# Design review: a minibinder against TraW

The target was the conjugal transfer protein TraW from Gammaproteobacteria: ARHDGGRAPGKGDIQSATGREYQGLMTQYKAIQSAATQPQLDIIAASQANPATQEALQEALQNPSAAEYFVSTGSQQAQRTGVMSEREFEAFEVGRRYANTAYETDLQALSGDNLIRELVRVQSLGNWLQLGLKNDQRQANIIAGQQLALAADAKYVPQLQELGAKMSSGVTAHEN

The starting design was a 73-residue minibinder: SRAIAEALRKEIRRLGDLAIELVENDEKLLTPIMKKNYIKFLRTILEKIETYSEEELERFLRVVRRIIEIVTS

Modelled complex:
């Protein structure tokens, strides 16, 4: 959405009562737009290929049932490069444990020490997904903020345009 | 079931050897890391092939076939 809010006043216009109102509204409008935009950037980053997943995926693929799940469900990019996005890797880590029937057989084959290590990994994944839920709640708040930004556009942009016009035409009117 | 498992092992050996050759000779589709991962996986299956149940053999045959599809697409 366009966020220019109106024309920039001159220095004399800025110090008038109308110029101070314009500057205050512009500052508030820019702050709202900035807050509304940040979650979109975070979603885009989480969906892009992330080289940090490469080593973690390579380690997971040493498990045969995970490898089977990977070749059956992985994206073409992941299957050719070994790189996933953060989102894809999370889905893979969950899916290979809960949508892959071979996983229970794998658990039965683990030693006691390795079963404990797997339980720690599952708990850590659970904690990470819980953090993701908190981030999703923050994203929902920010979708509401985008709705607020649109409402602010509807309210403030006409006011900023009107005040900008008054400052351009009313510099000599000696605003209170 | 014994005959079926032996037929599956024979086919996995044949296709596994083919898959390793195709992955090793790939110059355009796979990264070096992914080549290493596929070759390690394929060699592990072939080394341990006598230890797998019939169900596991069927699964691995599907995996070997899919790796061939990936590398030849």
């Amino acid at each position: 959405a366009r966020h220019d809010g109106g024309r920039a006043p001159g220095k004399g216009d800025i110090q008038s009562a109308t110029g101070r109102e314009y500057q205050g509204l512009m500052t508030q409008y820019k702050a709202i737009q900035s807050a509304a935009t940040q979650p979109q950037l975070d979603i885009i980053a989480a969906s892009q290929a992330n080289p940090a997943t490469q080593e973690a995926l390579q380690e997971a693929l040493q498990n045969p049932s995970a490898a089977e799940y990977f070749v059956s469900t992985g994206s073409q990019q992941a299957q050719r490069t070994g790189v996933m996005s953060e989102r894809e890797f999370e889905a893979f880590e969950v899916g290979r444990r809960y949508a892959n029937t071979a996983y229970e057989t794998d658990l039965q084959a683990l030693s006691g020490d390795n079963l404990i290590r797997e339980l720690v990994r599952v708990q850590s994944l659970g904690n990470w997904l819980q953090l993701g839920l908190k981030n999703d709640q923050r994203q929902a708040n920010i979708i509401a903020g985008q709705q607020l930004a649109l409402a602010a556009d509807a309210k403030y942009v006409p006011q900023l345009q009107e005040l900008g016009a008054k400052m351009s035409s009313g510099v000599t009117a000696h605003e209170n | 079931s014994r005959a079926i498992a032996e037929a599956l092992r024979k086919e996995i050996r044949r296709l596994g050897d083919l898959a390793i050759e195709l992955v090793e000779n790939d110059e355009k589709l796979l990264t070096p890391i992914m080549k290493k991962n596929y070759i390690k996986f394929l060699r592990t299956i072939l080394e341990k092939i006598e230890t797998y149940s019939e169900e596991e053999l069927e699964r691995f045959l599907r995996v070997v076939r899919r790796i061939i599809e990936i590398v030849t697409s």

The site was largely helical. It combined nonpolar target residues, including A67, F70 and V71, with the acidic E68 and a polar stretch from Q79 to G82. The binder faced it with its second and third helices, the loop leading into the second helix, and its C-terminal end. All structures, and all effects of changes on binding, were computed rather than measured.

## 1. Positions 17 and 37

The first mutant changed D to N at position 17 and N to F at position 37. Binder D17, in the first helix, had no stable target contact, while N37, in the second, rested against target Q58. This mutant was predicted to gain a great deal of affinity over the start, and both changes were kept.

N17 stayed out of the interface, but F37 lay against target L61, A67, F70 and V71. A long nonpolar side chain probably suited this greasy patch better than a small amide, although the two changes were not tested separately.

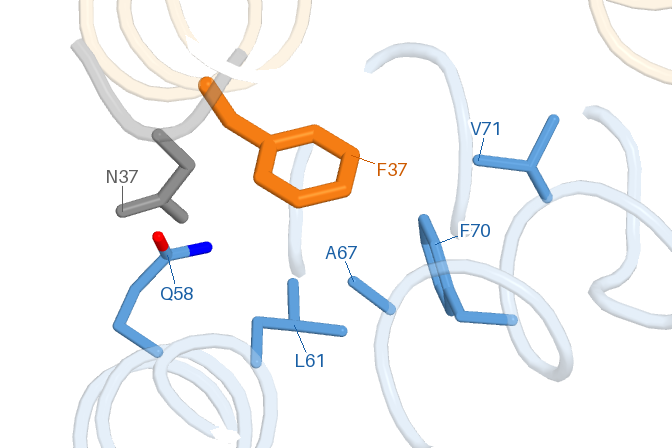
N to F at position 37, with the old side chain gray, the new one orange, and target Q58, L61, A67, F70 and V71 blue. Here and below, any dashes link polar atoms that lie close in one sampled model; a bond that most other predictions lack is treated as absent in the text.

## 2. Positions 59 and 66

The third helix received R to K at position 59 and R to N at position 66. R59 had formed a salt bridge with target E68, and R66 had touched target V71 and hydrogen-bonded to the backbone of V71 and G74. The mutant's computed affinity was far lower than that of the best design so far, and it was dropped.

The binder could not be placed reliably on the target. Shorter side chains may have broken those polar links, but neither change could be singled out.

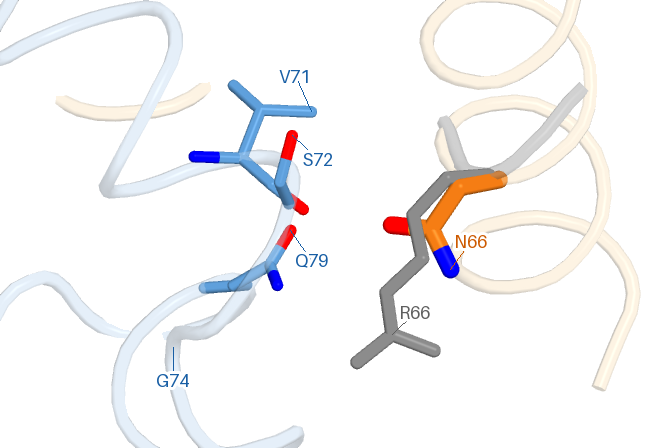
R to N at position 66, overlaid on the earlier design's pose, with target V71, S72, G74 and Q79.

## 3. Positions 63 and 67

Next came V to A at position 63 and I to L at position 67, where both third-helix residues had touched target V71. Given these changes, the binder was expected to bind better, and both were carried forward.

A63 still met V71, while L67 only grazed it. Binder Y38 gained contact with V71 but lost a hydrogen bond to target Q79, and binder R59 settled against target E68. The pair may have eased crowding around V71.

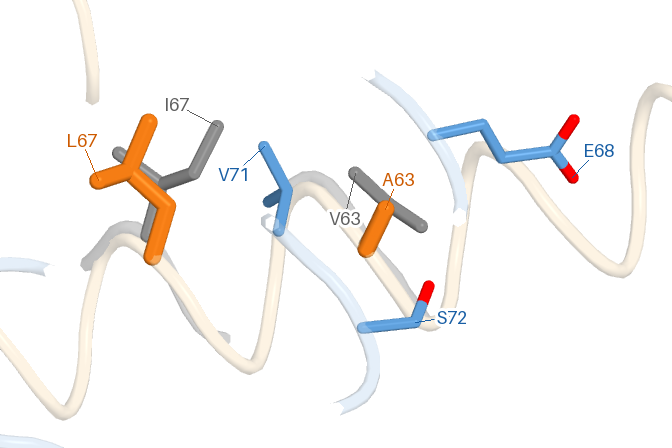
V to A at position 63 and I to L at position 67, with target E68, V71 and S72.

## 4. Position 37

This mutant changed F to I at position 37, replacing the ring that covered target L61, A67, F70 and V71. In the predictions it performed far worse than the best design so far, so F37 stayed.

I37 reached only target Q58 and L61, and binder Y38 and F41 both lost contact with target V71. Being nonpolar was apparently not enough: isoleucine is shorter and branches close to the backbone, which may have fitted the patch poorly.

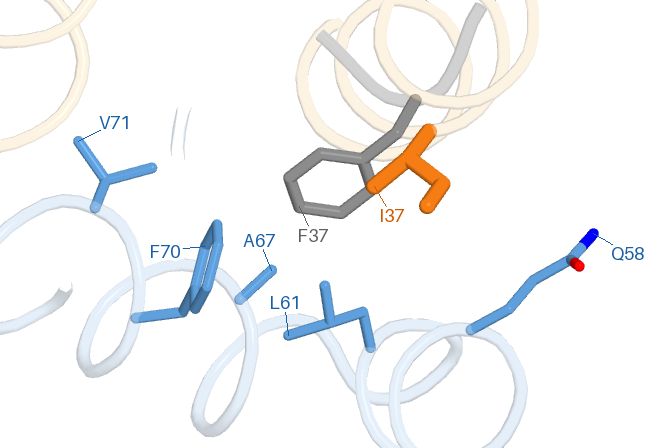
F to I at position 37, with target Q58, L61, A67, F70 and V71.

## 5. Positions 40 and 73

Here K to F at position 40 accompanied S to Y at position 73. K40, in the second helix, had no lasting target contact, whereas the terminal S73 hydrogen-bonded to target Q76 and R80. The mutant was predicted to lose much of its affinity and was set aside.

No dependable bound arrangement emerged, so contacts could not explain the loss. Either new ring might have been hard to accommodate.

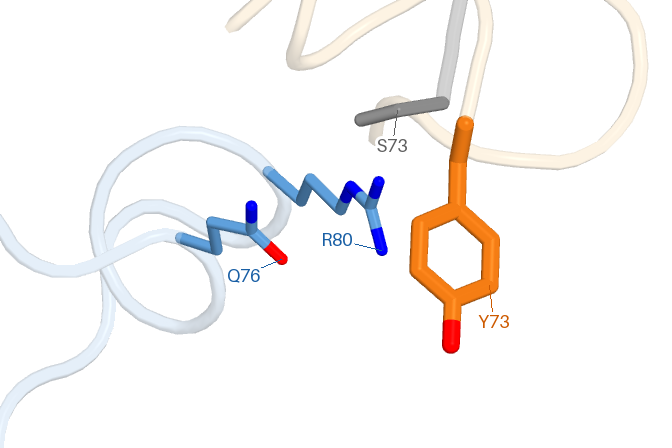
S to Y at position 73, with target Q76 and R80.

## 6. Position 38

The single change was Y to L at position 38, in the second helix. Y38 had leaned on target V71 and Q79 and hydrogen-bonded to the Q79 backbone. Compared with the best design so far, modelled affinity was much lower, and Y38 was retained.

The mutant's placement on the target was uncertain. Leucine lacks both the ring and the hydroxyl, and it plausibly could not span the surface from V71 to Q79.

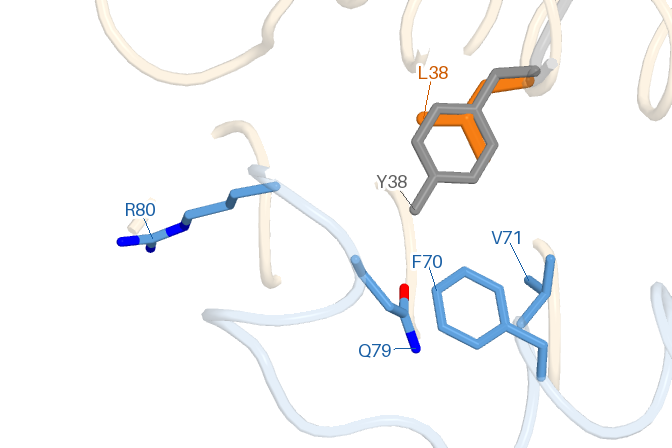
Y to L at position 38, with target F70, V71, Q79 and R80.

## 7. Position 60

In the third helix, F to K at position 60 replaced a ring that lay against target E68. With this change, the binder was expected to bind the target better, and the mutant became the best design so far.

K60 formed a salt bridge with E68, alongside the one from binder R59, and binder R66 gained contact with target S72. A positive charge probably complemented the carboxylate better than a nonpolar ring had.

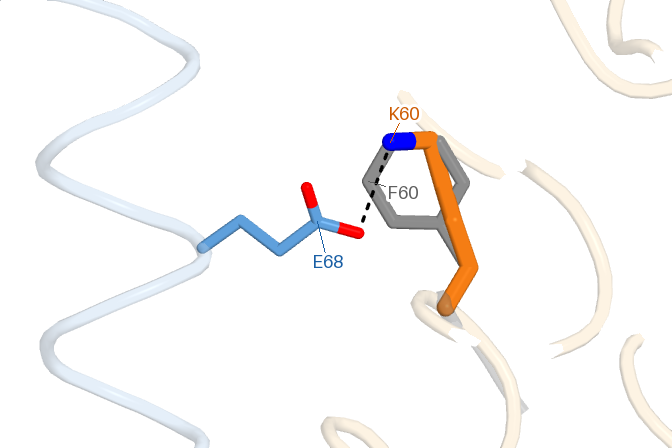
F to K at position 60, with target E68.

## 8. Positions 38 and 73

This mutant paired Y to F at position 38 with S to N at position 73. Y38 had touched target V71 and Q79 and bonded to the Q79 backbone, and S73 had hydrogen-bonded to target Q76 and R80. Predicted performance was about level with the best design so far, and neither change was adopted.

F38 kept both packing contacts without the hydrogen bond, while N73 merely brushed R80. Set beside the leucine mutant, this suggested that the ring at position 38 mattered more than its hydroxyl.

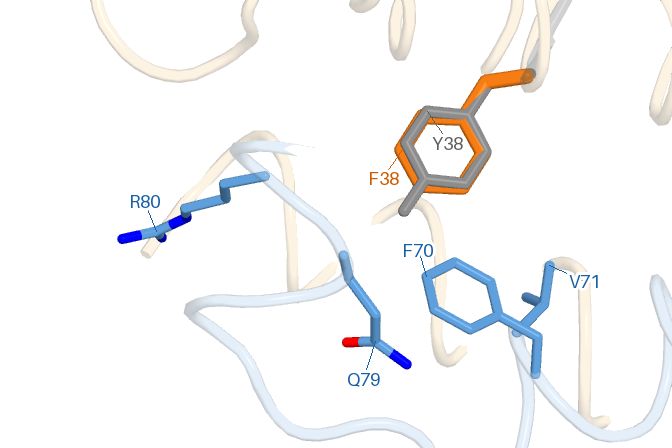
Y to F at position 38, with target F70, V71, Q79 and R80.

## 9. Positions 37 and 66

The changes were F to M at position 37 and R to N at position 66. F37 had covered target L61, A67, F70 and V71, while R66 had touched target S72 and bonded to the G74 backbone. The mutant roughly kept its computed affinity and was not carried forward.

M37 met only L61, and N66 touched V71 and S72. Binder Y38 reached target F70 and binder K40 hydrogen-bonded to target Q62, perhaps offsetting lost contacts. Unbranched, flexible methionine may have fitted where isoleucine had not. Tolerance of N66 also cast suspicion on K59 in mutant 2, though the surrounding sequence differed.

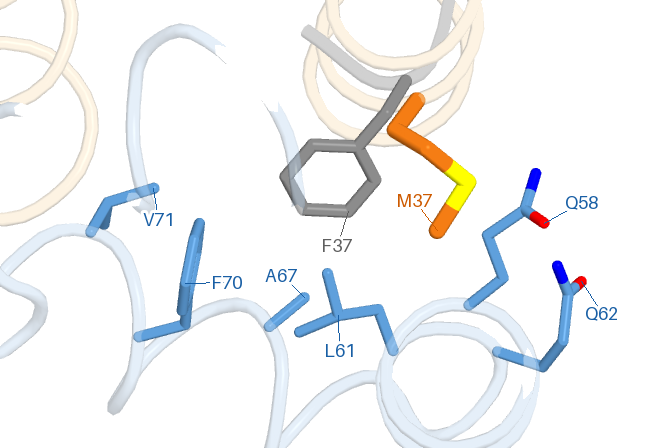
F to M at position 37, with target Q58, L61, Q62, A67, F70 and V71.

## 10. Positions 41 and 59

F to V at position 41 came with R to Y at position 59. F41, in the second helix, had rested on target A67, E68 and V71, and R59 had formed its salt bridge with E68. Predicted affinity fell far below that of the best design so far, and the mutant was discarded.

V41 made no stable target contact. Y59 touched and hydrogen-bonded to target E68 and S72 but could not supply a salt bridge. The lost ring, the lost charge or both could have been responsible.

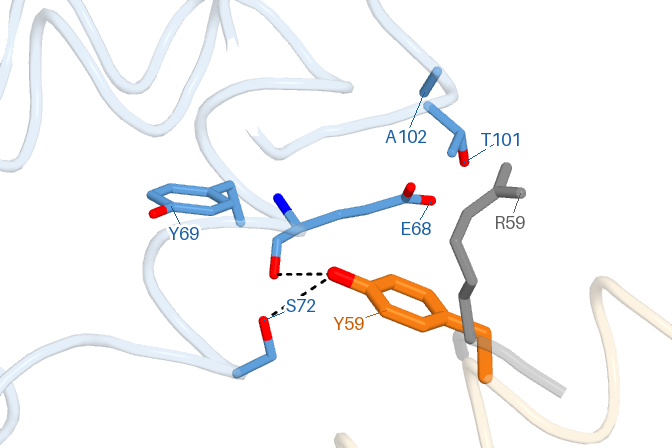
R to Y at position 59, with target E68, Y69, S72, T101 and A102.

## 11. Position 29

In the loop before the second helix, L to N at position 29 replaced a residue lying against target R80. Given this change, the binder was expected to bind about as well as before, and L29 remained.

N29 still touched R80, although binder I70 no longer did, and binder Y38 lost its packing against target Q79. The loop contact apparently did not require a nonpolar side chain.

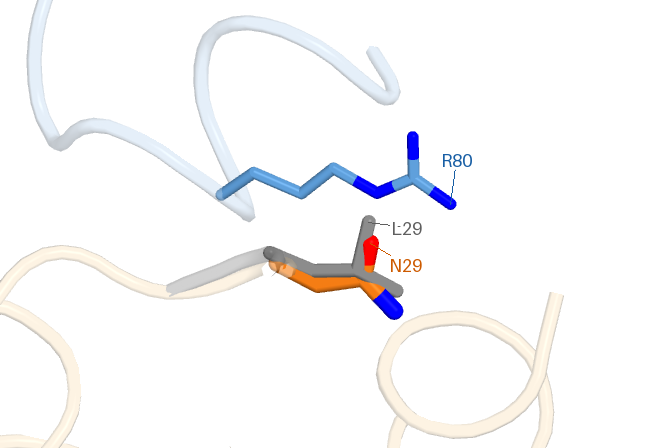
L to N at position 29, with target R80.

## 12. Positions 41 and 56

This mutant combined F to G at position 41 with E to M at position 56. F41 had contacted target A67, E68 and V71, while E56, in the third helix, had no consistent target partner. It was computed to perform far worse than the best design so far, and neither change was kept.

Its bound position could not be established. Glycine removes the side chain and tends to destabilize helices, making position 41 the likelier cause, but M56 could not be ruled out.

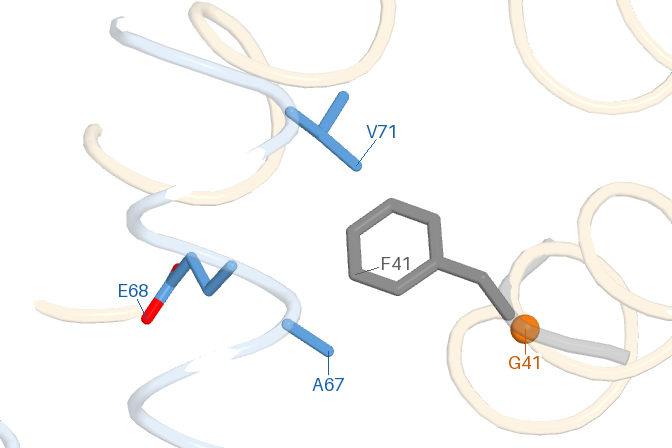
F to G at position 41, overlaid on the earlier design's pose, with target A67, E68 and V71.

## 13. Positions 29 and 33

L to N at position 29 was joined by I to A at position 33, early in the second helix. L29 had touched target R80, and I33 target Q58. The mutant was predicted to retain about the same affinity, leaving the best design so far unchanged.

N29 stayed against R80, A33 scarcely reached Q58, and binder T31 lost its hydrogen bond to the target T81 backbone. Bulk at position 33 therefore seemed to contribute little.

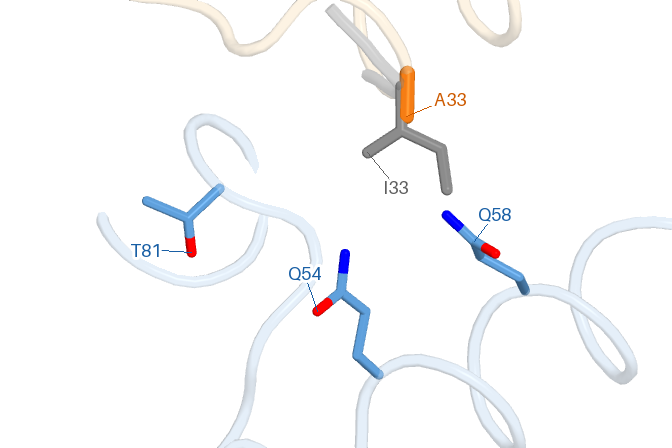
I to A at position 33, with target Q54, Q58 and T81.

## 14. Position 26

The change D to E at position 26 lengthened a loop residue with no persistent target contact. Modelled affinity was essentially that of the best design so far, and D26 stayed.

E26 likewise made no stable contact and preserved the charge, which probably explained the result. A few contacts around target V71 and Q79 shifted with no evident link to the change.

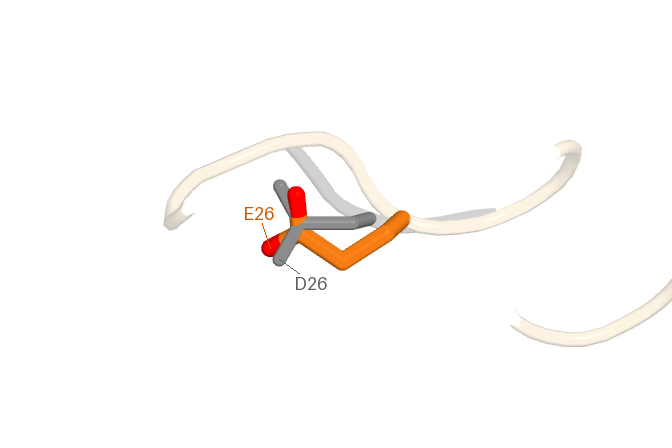
D to E at position 26, with no target residue near enough to draw.

## 15. Position 73

At the C terminus, S to K at position 73 replaced the serine that hydrogen-bonded to target Q76 and R80. With lysine there, the binder was expected to bind much as before, and the change was not taken up.

K73 lost those bonds and only skimmed R80. As in mutant 8, they seemed dispensable, perhaps because water competes readily for hydrogen bonds at a chain end.

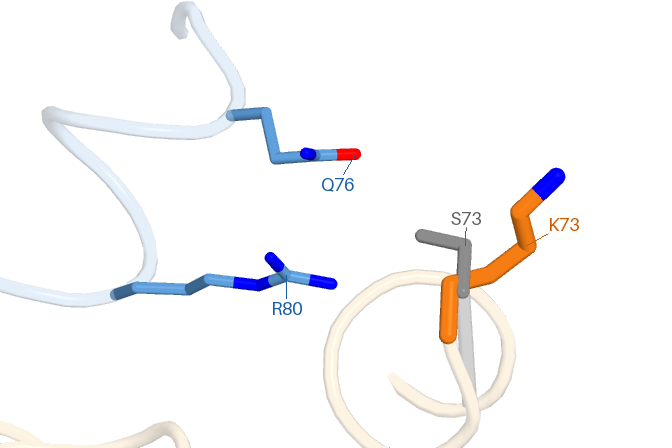
S to K at position 73, with target Q76 and R80.

## 16. Position 63

This mutant changed A to N at position 63, where alanine had sat against target V71. Its predicted performance was on par with the best design so far, so A63 was kept.

N63 maintained that contact and added hydrogen bonds to target E68 and S72, while binder Y38 lost touch with V71. The new bonds may only have repaid the cost of stripping water from the amide.

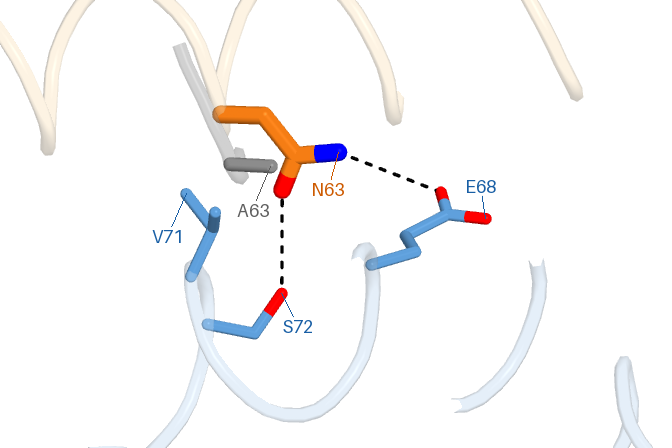
A to N at position 63, with target E68, V71 and S72.

## 17. Positions 29 and 31

The loop received L to N at position 29 and T to S at position 31. L29 had touched target R80, while T31 had rested on target T81 and hydrogen-bonded to the backbone of both. The mutant approximately held its computed affinity and was not adopted.

N29 made only slight contact with R80. S31 preserved threonine's interactions and added a bond to the R80 backbone, suggesting that the methyl group was unnecessary.

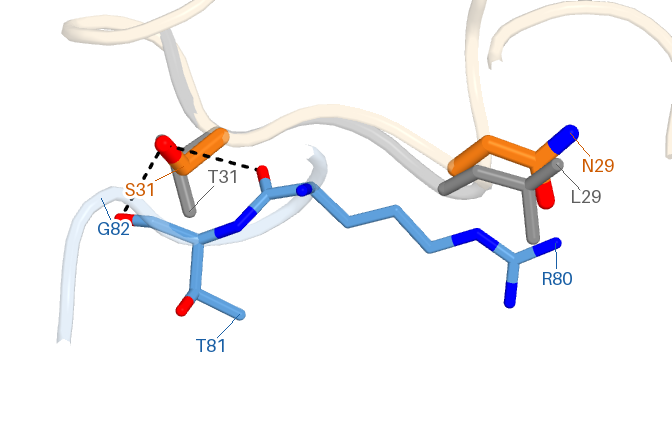
T to S at position 31 and L to N at position 29, with target R80, T81 and G82.

## The overall best design

Mutant 7 was the best overall, with predicted binding far better than the start's. It carried N17, F37, K60, A63 and L67 in this sequence: SRAIAEALRKEIRRLGNLAIELVENDEKLLTPIMKKFYIKFLRTILEKIETYSEEELERKLRAVRRLIEIVTS

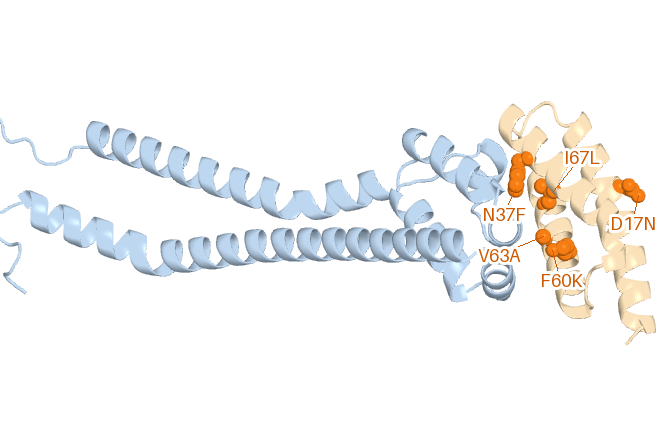
The final complex, with the target pale blue, the binder pale orange, and side chains that differ from the start as orange spheres.

## What this target wanted from a binder

The predictions favored large nonpolar side chains at binder positions 37, 38 and 41, covering the target surface around L61, A67, F70 and V71. Position 37 suited F, with M tolerated in a double mutant, and position 38 suited Y or F. Isoleucine at 37 and leucine at 38 were strongly disfavored. Both mutants that shrank F41 also fared badly, although each carried a second change.

Opposite target E68, the predictions favored positive charge, supplied by binder R59 and K60. Replacing R59 looked risky, again on evidence from paired changes, as did adding rings at positions 40 and 73 together. Beside target V71, binder A63 and L67 were preferred as a pair, and N was tolerated at 63.

The edges were more permissive. Binder position 31 met the target backbone with either T or S, and positions 26, 29, 33 and 73 each accepted substitutions. Extra hydrogen bonds alone did not raise predicted affinity, which appeared to depend more on fitting the nonpolar patch and matching the charge of target E68.